# Mutations at an antibody Fv interface with thioredoxin

This site on thioredoxin poses a mixed chemical problem. A binder must cover a patch of hydrophobic side chains while accommodating the exposed backbone among them and the charged residues at the rim.

Target sequence: MKIEILGTGCSKCNKTKEIVEKAVKETGVDAEIIKVEDFDKILGYGVMVTPALVVDGDVKAAGKVPSVDEIKKWIKK

Starting Fv: VH: QVQLVQSGAEVKKPGASVKVSCKASGYSWNEDFIHWVRQAPGQGLEWMGYIVTKTGTTKYNEKFKGKATMTSDTSASTAYMELSSLRSDDTAVYYCARQEFFERGLDYWGQGTTVTVSS VL: DIVMTQSPSTLSASVGDRVTITCKASQSDDDYVAWYQQKPGKAPKLLISDGDKLQSGVPSRFSGSGSGTEFTLTISSLQPDDFATYFCQQLEDNIITFGQGTKLEIK

This is the structural model for those sequences.
């Protein structure tokens, strides 16, 4: 499973990373967590605001910091 | 100067379709989003969706899925919005507006295109 | 779904007045509000982005503030050119939502 955090180091982006790490730890899923800062790659997802969260190529959130429970729902398979 | 110029006013009958154009000039057409916003007579602004100028990727407000189709022609620096199965309550002014990448506001707007749907 | 509620719907004021327009979001932690001015028959004009970032060419008498669920647009000394309709705008979860508008009228 690939989890991508789109953004350029804003406070909301850092919070999103922390909550993703918590959700992965609590669920025990095998996931690669990647921070994406390249503008062309972020544009390729069609996201107009950061932070954004992408799980296995699917945009799950943009412009908000998801709750740990929301992230757990998206990564549980 | 950044400028968005829209196609002229349209009068249509119910059931018809219309395609509105939005031509951009004065900047590089590959690092922004073109949004479509409608305003019914005497009403507020309603966001319809956007197209990414670089990739052609679209996002629609769920309310307008199946009603609106957004496309672009990068070589002409022109965005399009087609409205299908027109009804009288589709009568509105339709604006295109630019969002620069990572900016949160719509900084340049077209002059608007009035679409009137009447029997 | 995010709802942006503006108050008041109509505001009557005199030149020189300090006026405040409020925008409330249905969800907390929205610090990405923009404000627009629209005159009859014209496209909206962006005044403020990102809650408090004044756009180029916009007079300094305009200011934005707020956090959480409540945001304000303030005009510190109303001028004749300021009589218009004002909209707030939120961008969250890759969706744009506008407030219903506030009409600012001359008293």
């Amino acid at each position: 499973m690939k989890i991508e955090i789109l953004g350029t180091g804003c406070s909301k982006c850092n919070k999103t990373k922390e909550i993703v790490e918590k959700a992965v730890k609590e669920t025990g899923v095998d996931a690669e967590i990647i921070k994406v800062e390249d503008f062309d790659k972020i544009l390729g997802y069609g996201v107009m605001v950061t932070p954004a969260l992408v799980v296995d190529g699917d945009v799950k959130a943009a412009g908000k910091v998801p709750s740990v429970d929301e992230i757990k729902k998206w990564i549980k398979k | 100067q950044v400028q968005l110029v829209q196609s002229g006013a349209e009068v249509k009958k119910p059931g018809a379709s219309v395609k509105v154009s939005c031509k951009a000039s004065g900047y590089s057409w590959n690092e922004d989003f073109i949004h479509w916003v409608r305003q019914a007579p005497g009403q507020g602004l309603e966001w319809m969706g956007y197209i990414v100028t670089k990739t052609g990727t679209t996002k629609y407000n769920e309310k307008f899925k199946g009603k609106a189709t957004m496309t672009s022609d990068t070589s002409a620096s022109t965005a399009y919005m087609e409205l299908s199965s027109l009804r009288s309550d589709d009568t509105a002014v339709y604006y295109c507006a630019r969002q620069e990448f990572f900016e949160r506001g719509l900084d340049y707007w077209g002059q608007g295109t009035t679409v009137t749907v009447s029997s | 779904d995010i709802v942006m509620t503006q108050s008041p719907s109509t505001l009557s004021a005199s030149v020189g007045d300090r006026v405040t327009i409020t925008c409330k979001a249905s969800q907390s932690d929205d610090d990405y509000v923009a404000w627009y001015q629209q005159k009859p028959g014209k496209a909206p004009k962006l005044l403020i982005s990102d809650g408090d970032k004044l756009q180029s060419g916009v007079p300094s008498r305009f200011s934005g503030s707020g956090s959480g669920t409540e945001f304000t647009l303030t005009i510190s000394s109303l001028q004749p050119d300021d009589f218009a309709t004002y909209f707030c705008q939120q961008l969250e979860d890759n969706i744009i939502t506008f407030g219903q508008g506030t009409k600012l009228e001359i008293k």

All structures and binding effects described here are computed, not measured. Numbering is sequential along each chain. Binder residues carry the prefix VH or VL, and unprefixed residues belong to thioredoxin.

Initially, both antibody chains surround the target's Met48. VH also covers Phe39, Ile42 and Leu43 on a neighboring helix, while VL forms salt bridges with Lys12 and Lys64. Each candidate is made from the current lead and compared with it, beginning with the starting Fv.

## 1. VH F33I and E103S

VH Phe33 rests against Leu43, Val47 and Met48, while VH Glu103 grazes Met48. Predicted affinity class for F33I with E103S: compromised. No reliable pose emerges. Isoleucine may cover the patch less well than a ring, although either mutation could be responsible.

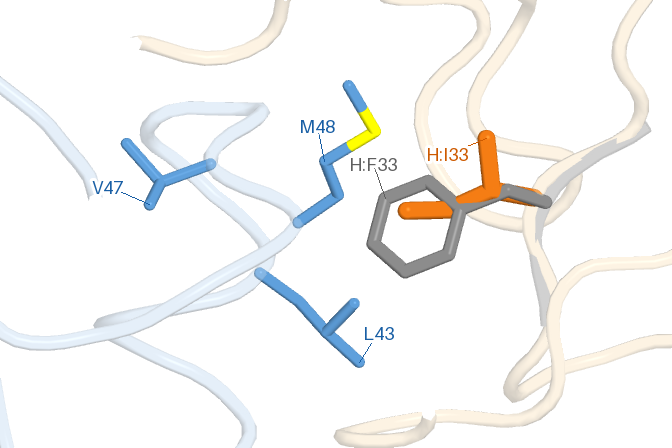
VH F33I is overlaid on the earlier pose beside Leu43, Val47 and Met48, with the old side chain gray, the new one orange and target residues blue. Throughout, dashed lines are the polar contacts of just the one model drawn; the text counts only contacts that most of the models share.

## 2. VH F33W and F101Y

These mutations enlarge VH Phe33, beside Met48, and VH Phe101, which covers Phe39, Ile42 and Leu43. Their computed consequence is that binding worsens. The binder cannot be placed with confidence, so crowding by the larger rings is only a possible explanation.

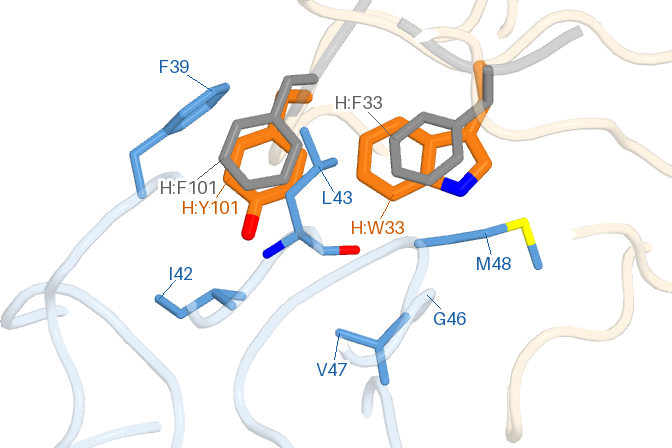
VH F33W and F101Y are shown with Phe39, Ile42, Leu43 and Met48.

## 3. VH Y50K and V52Y

In CDR-H2, VH Tyr50 hydrogen-bonds to the Gly46 backbone and contacts Met48, while VH Val52 meets Leu43. With Y50K and V52Y, the binder is predicted to hold the target less firmly. Its pose is uncertain. Lysine may bring an unpaired charge into the patch, or the new tyrosine may lack room.

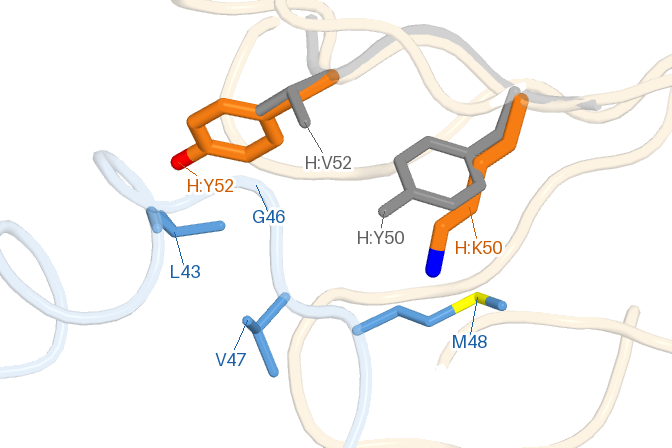
VH Y50K and V52Y are overlaid on the earlier pose near Leu43, Gly46 and Met48.

## 4. VH T55Y and T57I

Also in CDR-H2, VH Thr55 only brushes Leu43, as VH Thr57 does Gly44 and Gly46. Together, T55Y and T57I are expected to leave the Fv binding more tightly. VH Tyr55 now lies against Leu43, and VH Ile57 covers both glycines. The larger side chains probably fill space the threonines leave open, though their contributions cannot be separated. This candidate becomes the current lead.

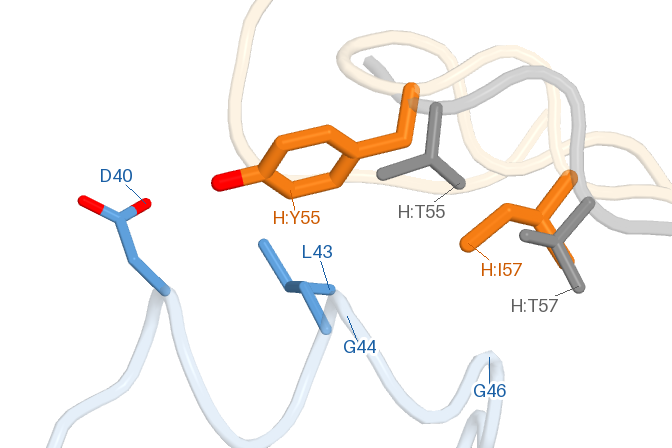
VH T55Y and T57I are shown with Asp40, Leu43, Gly44 and Gly46.

## 5. VH R104T

VH Arg104 in CDR-H3 contacts Val49 and Gly63, hydrogen-bonding to the latter's backbone. Predicted affinity class for R104T: unaltered. Threonine makes no persistent contact, and VL Asp93 loses a hydrogen bond to Ala62, suggesting that these interactions add little net benefit. The mutation is not retained.

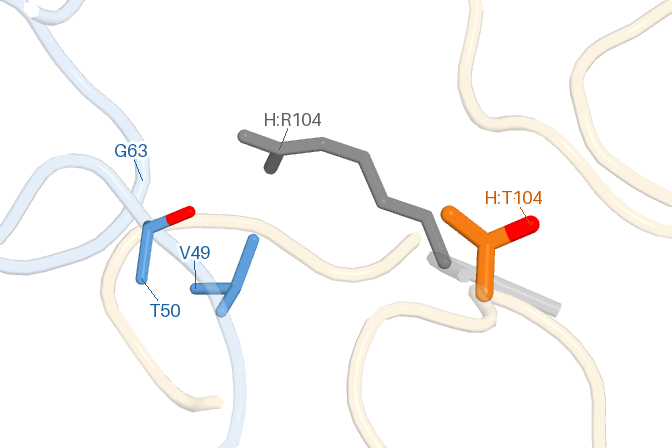
VH R104T is shown with Val49, Thr50 and Gly63.

## 6. VH F33Y and VL D31Q

F33Y adds a hydroxyl to the ring over Leu43, Val47 and Met48, while D31Q neutralizes a residue in marginal contact with Lys12. The modelled consequence is that binding holds. VH Tyr33 keeps the packing and bonds to the Val47 backbone, but VL Gln31 has no stable partner, and contacts with Val49 and Ala62 disappear elsewhere. Gains and losses may cancel, and the current lead stands.

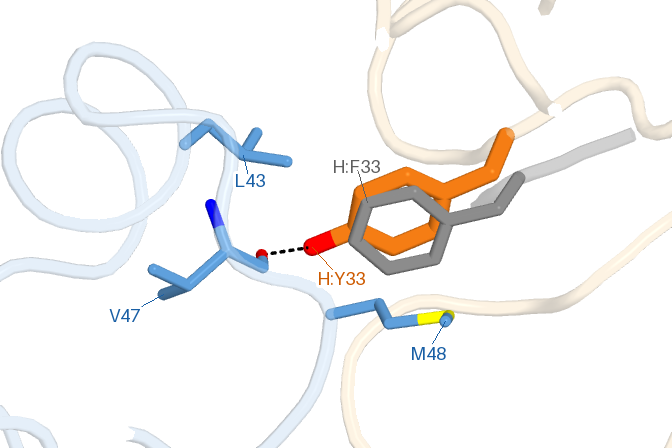
VH F33Y is shown with Leu43, Val47 and Met48.

## 7. VL D30E and N94S

VL Asp30 pairs with Lys12. VL Asn94 in CDR-L3 bonds to the Gly46 and Met48 backbones and contacts Val47 and Met48. With D30E and N94S, the binder is predicted to grip less firmly. VL Glu30 preserves the salt bridge, whereas VL Ser94 keeps only the Met48 packing. A likely explanation is that serine is too short to reach the backbone.

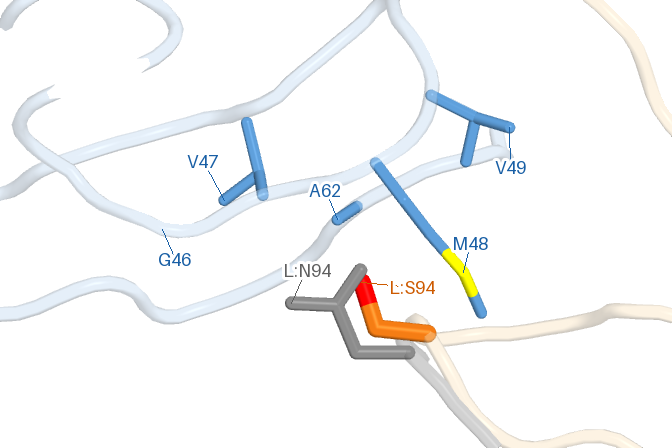
VL N94S is shown with Gly46, Val47, Met48 and Ala62.

## 8. VH E31S and T53P

VH Glu31 skims Phe39, and VH Thr53 has no consistent target contact. E31S and T53P are expected to leave the Fv binding about as tightly. VH Ser31 grazes Leu43 and VH Pro53 remains unengaged, so both positions seem peripheral. The pair is not carried forward.

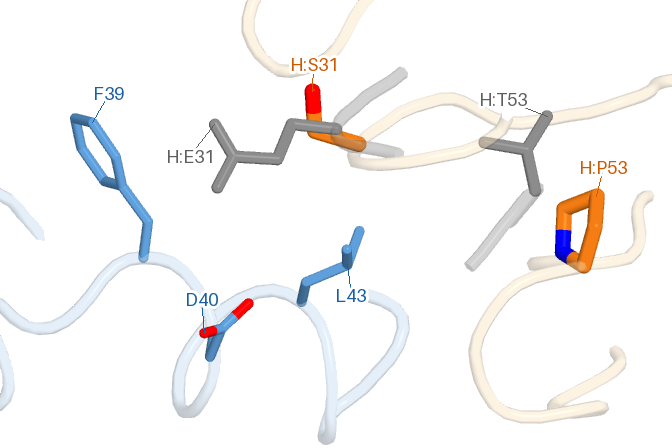
VH E31S and T53P are shown with Phe39, Asp40 and Leu43.

## 9. VH I57V and VL G51T

VH Ile57 covers Gly44 and Gly46, while VL Gly51 makes no lasting contact. Predicted affinity class for I57V with G51T: essentially unaltered. VH Val57 retains only Gly46, and VL Thr51 adds no contact. A smaller branched side chain apparently suffices at VH position 57, but the current lead is unchanged.

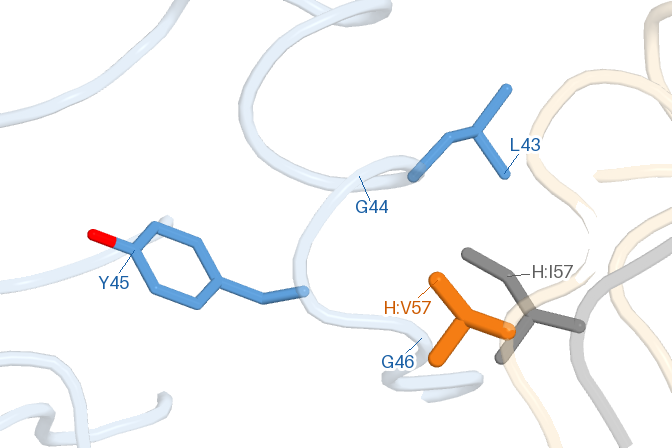
VH I57V is shown with Leu43, Gly44, Tyr45 and Gly46.

## 10. VH Y50W

Y50W alone replaces the tyrosine that bonds to Gly46 and lies against Met48. Its computed consequence is weaker binding. No dependable pose results, plausibly because the indole is too bulky here and lacks tyrosine's hydroxyl.

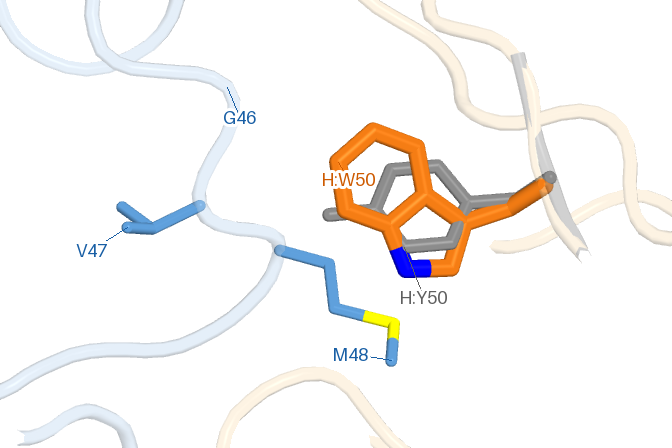
VH Y50W is overlaid on the earlier pose beside Gly46, Val47 and Met48.

## 11. VH E31S and Q99Y

VH Glu31 lightly touches Phe39, while VH Gln99 in CDR-H3 contacts Met48 and bonds to its backbone. With E31S and Q99Y, the binder is predicted to hold the target more firmly, and this candidate becomes the current lead.

VH Tyr99 preserves both Met48 interactions. VH Tyr55 gains a hydrogen bond to Asp40 and VL Tyr32 reaches Val49, although other contacts with Leu43, Val49 and Lys64 are lost. Because E31S also appears in the neutral candidate 8, the aromatic ring beside Met48 is the likelier contributor, but it is not tested alone.

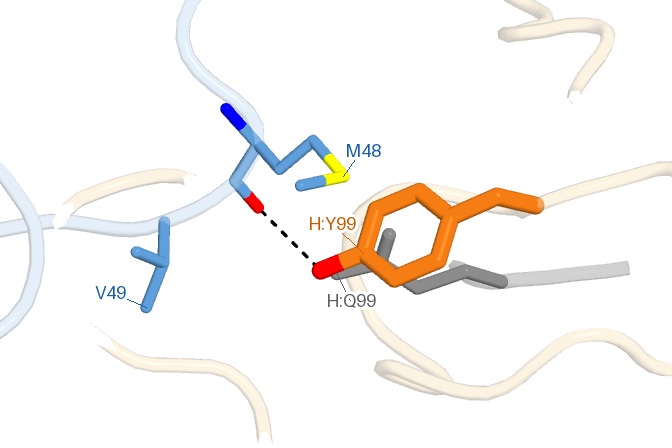
VH Q99Y is shown with Met48 and Val49.

## 12. VH Y99P and VL N94Y

VH Tyr99 and VL Asn94 both bond to the Met48 backbone, and the asparagine also engages Val47 and Ala62. Y99P and N94Y are expected to leave the Fv binding far less tightly. VH Pro99 still touches Met48, but VL Tyr94 disengages. Losing both hydrogen bonds to Met48 probably contributes, and proline may also distort CDR-H3.

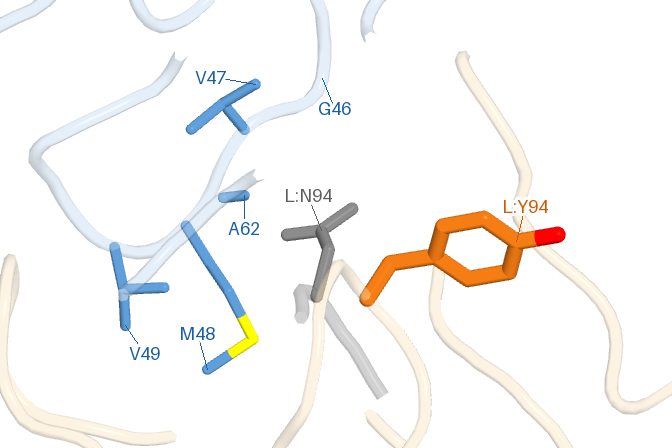
VL N94Y is shown with Gly46, Val47, Met48 and Ala62.

## 13. VH F33G

This mutation removes the CDR-H1 ring that spans Leu43, Val47 and Met48. Predicted affinity class for F33G: compromised. Glycine maintains no contact, which suggests that the ring's hydrophobic coverage matters.

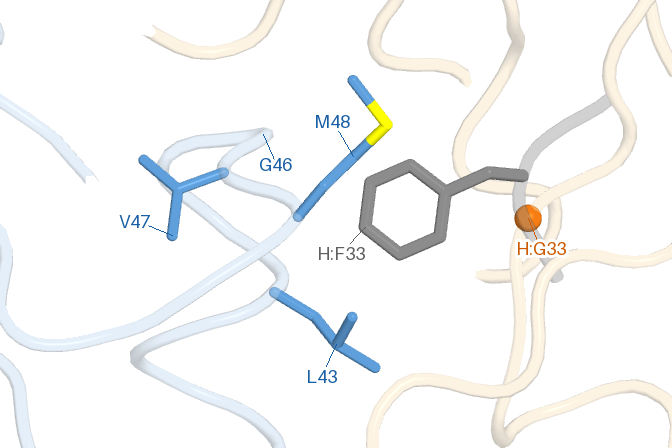
VH F33G is shown with Leu43, Gly46, Val47 and Met48.

## 14. VH S31L and F101Y

VH Ser31 brushes Phe39 and Leu43, while VH Phe101 contacts Phe39, Ile42, Met48 and Val49. The modelled consequence of S31L with F101Y is that binding worsens. VH Leu31 finds no stable contact, and VH Tyr101 gives up Ile42 while hydrogen-bonding to Thr50. Both candidates containing F101Y fare worse, so a hydroxyl may suit this nonpolar spot poorly, though neither isolates it.

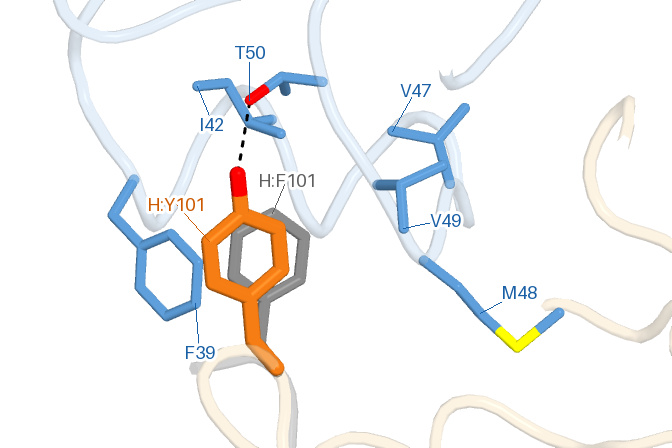
VH F101Y is shown with Phe39, Ile42, Met48, Val49 and Thr50.

## 15. VL I96G

VL Ile96 in CDR-L3 sits against Met48. With I96G, the binder is predicted to hold the target more firmly, and the mutation is kept. Glycine scarcely reaches Met48, but VL Asp30 gains contact with Lys64 and a bond to the Val65 backbone, and VL Tyr32 meets Gly63. Some packing with Val49 and Ala62 is lost. Removing bulk may let VL settle closer to the target's loop around Lys64.

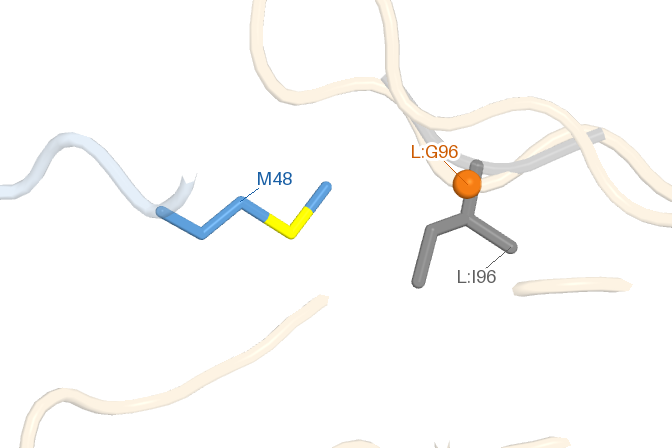
VL I96G is shown with Met48.

## The final design and what the site favors

Candidate 15 is the best overall, carrying VH E31S, T55Y, T57I and Q99Y with VL I96G. Its predicted binding is far better than that of the starting Fv, and its interface is modelled with confidence.

Final Fv: VH: QVQLVQSGAEVKKPGASVKVSCKASGYSWNSDFIHWVRQAPGQGLEWMGYIVTKYGITKYNEKFKGKATMTSDTSASTAYMELSSLRSDDTAVYYCARYEFFERGLDYWGQGTTVTVSS VL: DIVMTQSPSTLSASVGDRVTITCKASQSDDDYVAWYQQKPGKAPKLLISDGDKLQSGVPSRFSGSGSGTEFTLTISSLQPDDFATYFCQQLEDNIGTFGQGTKLEIK

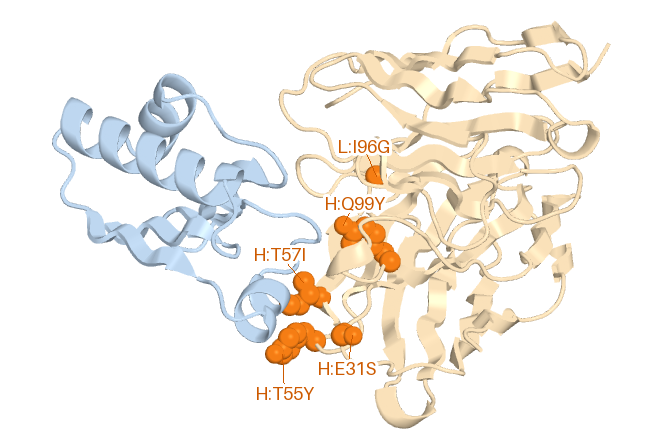
The final complex shows thioredoxin in pale blue and the Fv in pale orange, with side chains that differ from the start as orange spheres.

The predictions favor an aromatic enclosure around Met48, combined with hydrogen bonds to the backbone of its loop. This calls for phenylalanine or tyrosine at VH position 33, tyrosine at VH positions 50 and 99, and asparagine at VL position 94. Along the adjacent helix, they favor VH Phe101, VH Tyr55 and isoleucine or valine at VH position 57. Acidic VL residues meet Lys12 and Lys64 at the rim, and glycine is preferred to isoleucine at VL position 96.

The predictions disfavor removing the ring at VH position 33 or placing tryptophan at VH position 50. On evidence from paired mutations, they also disfavor tyrosine at VH position 101 and, above all, giving up the hydrogen bonds that VH position 99 and VL position 94 make to the Met48 backbone.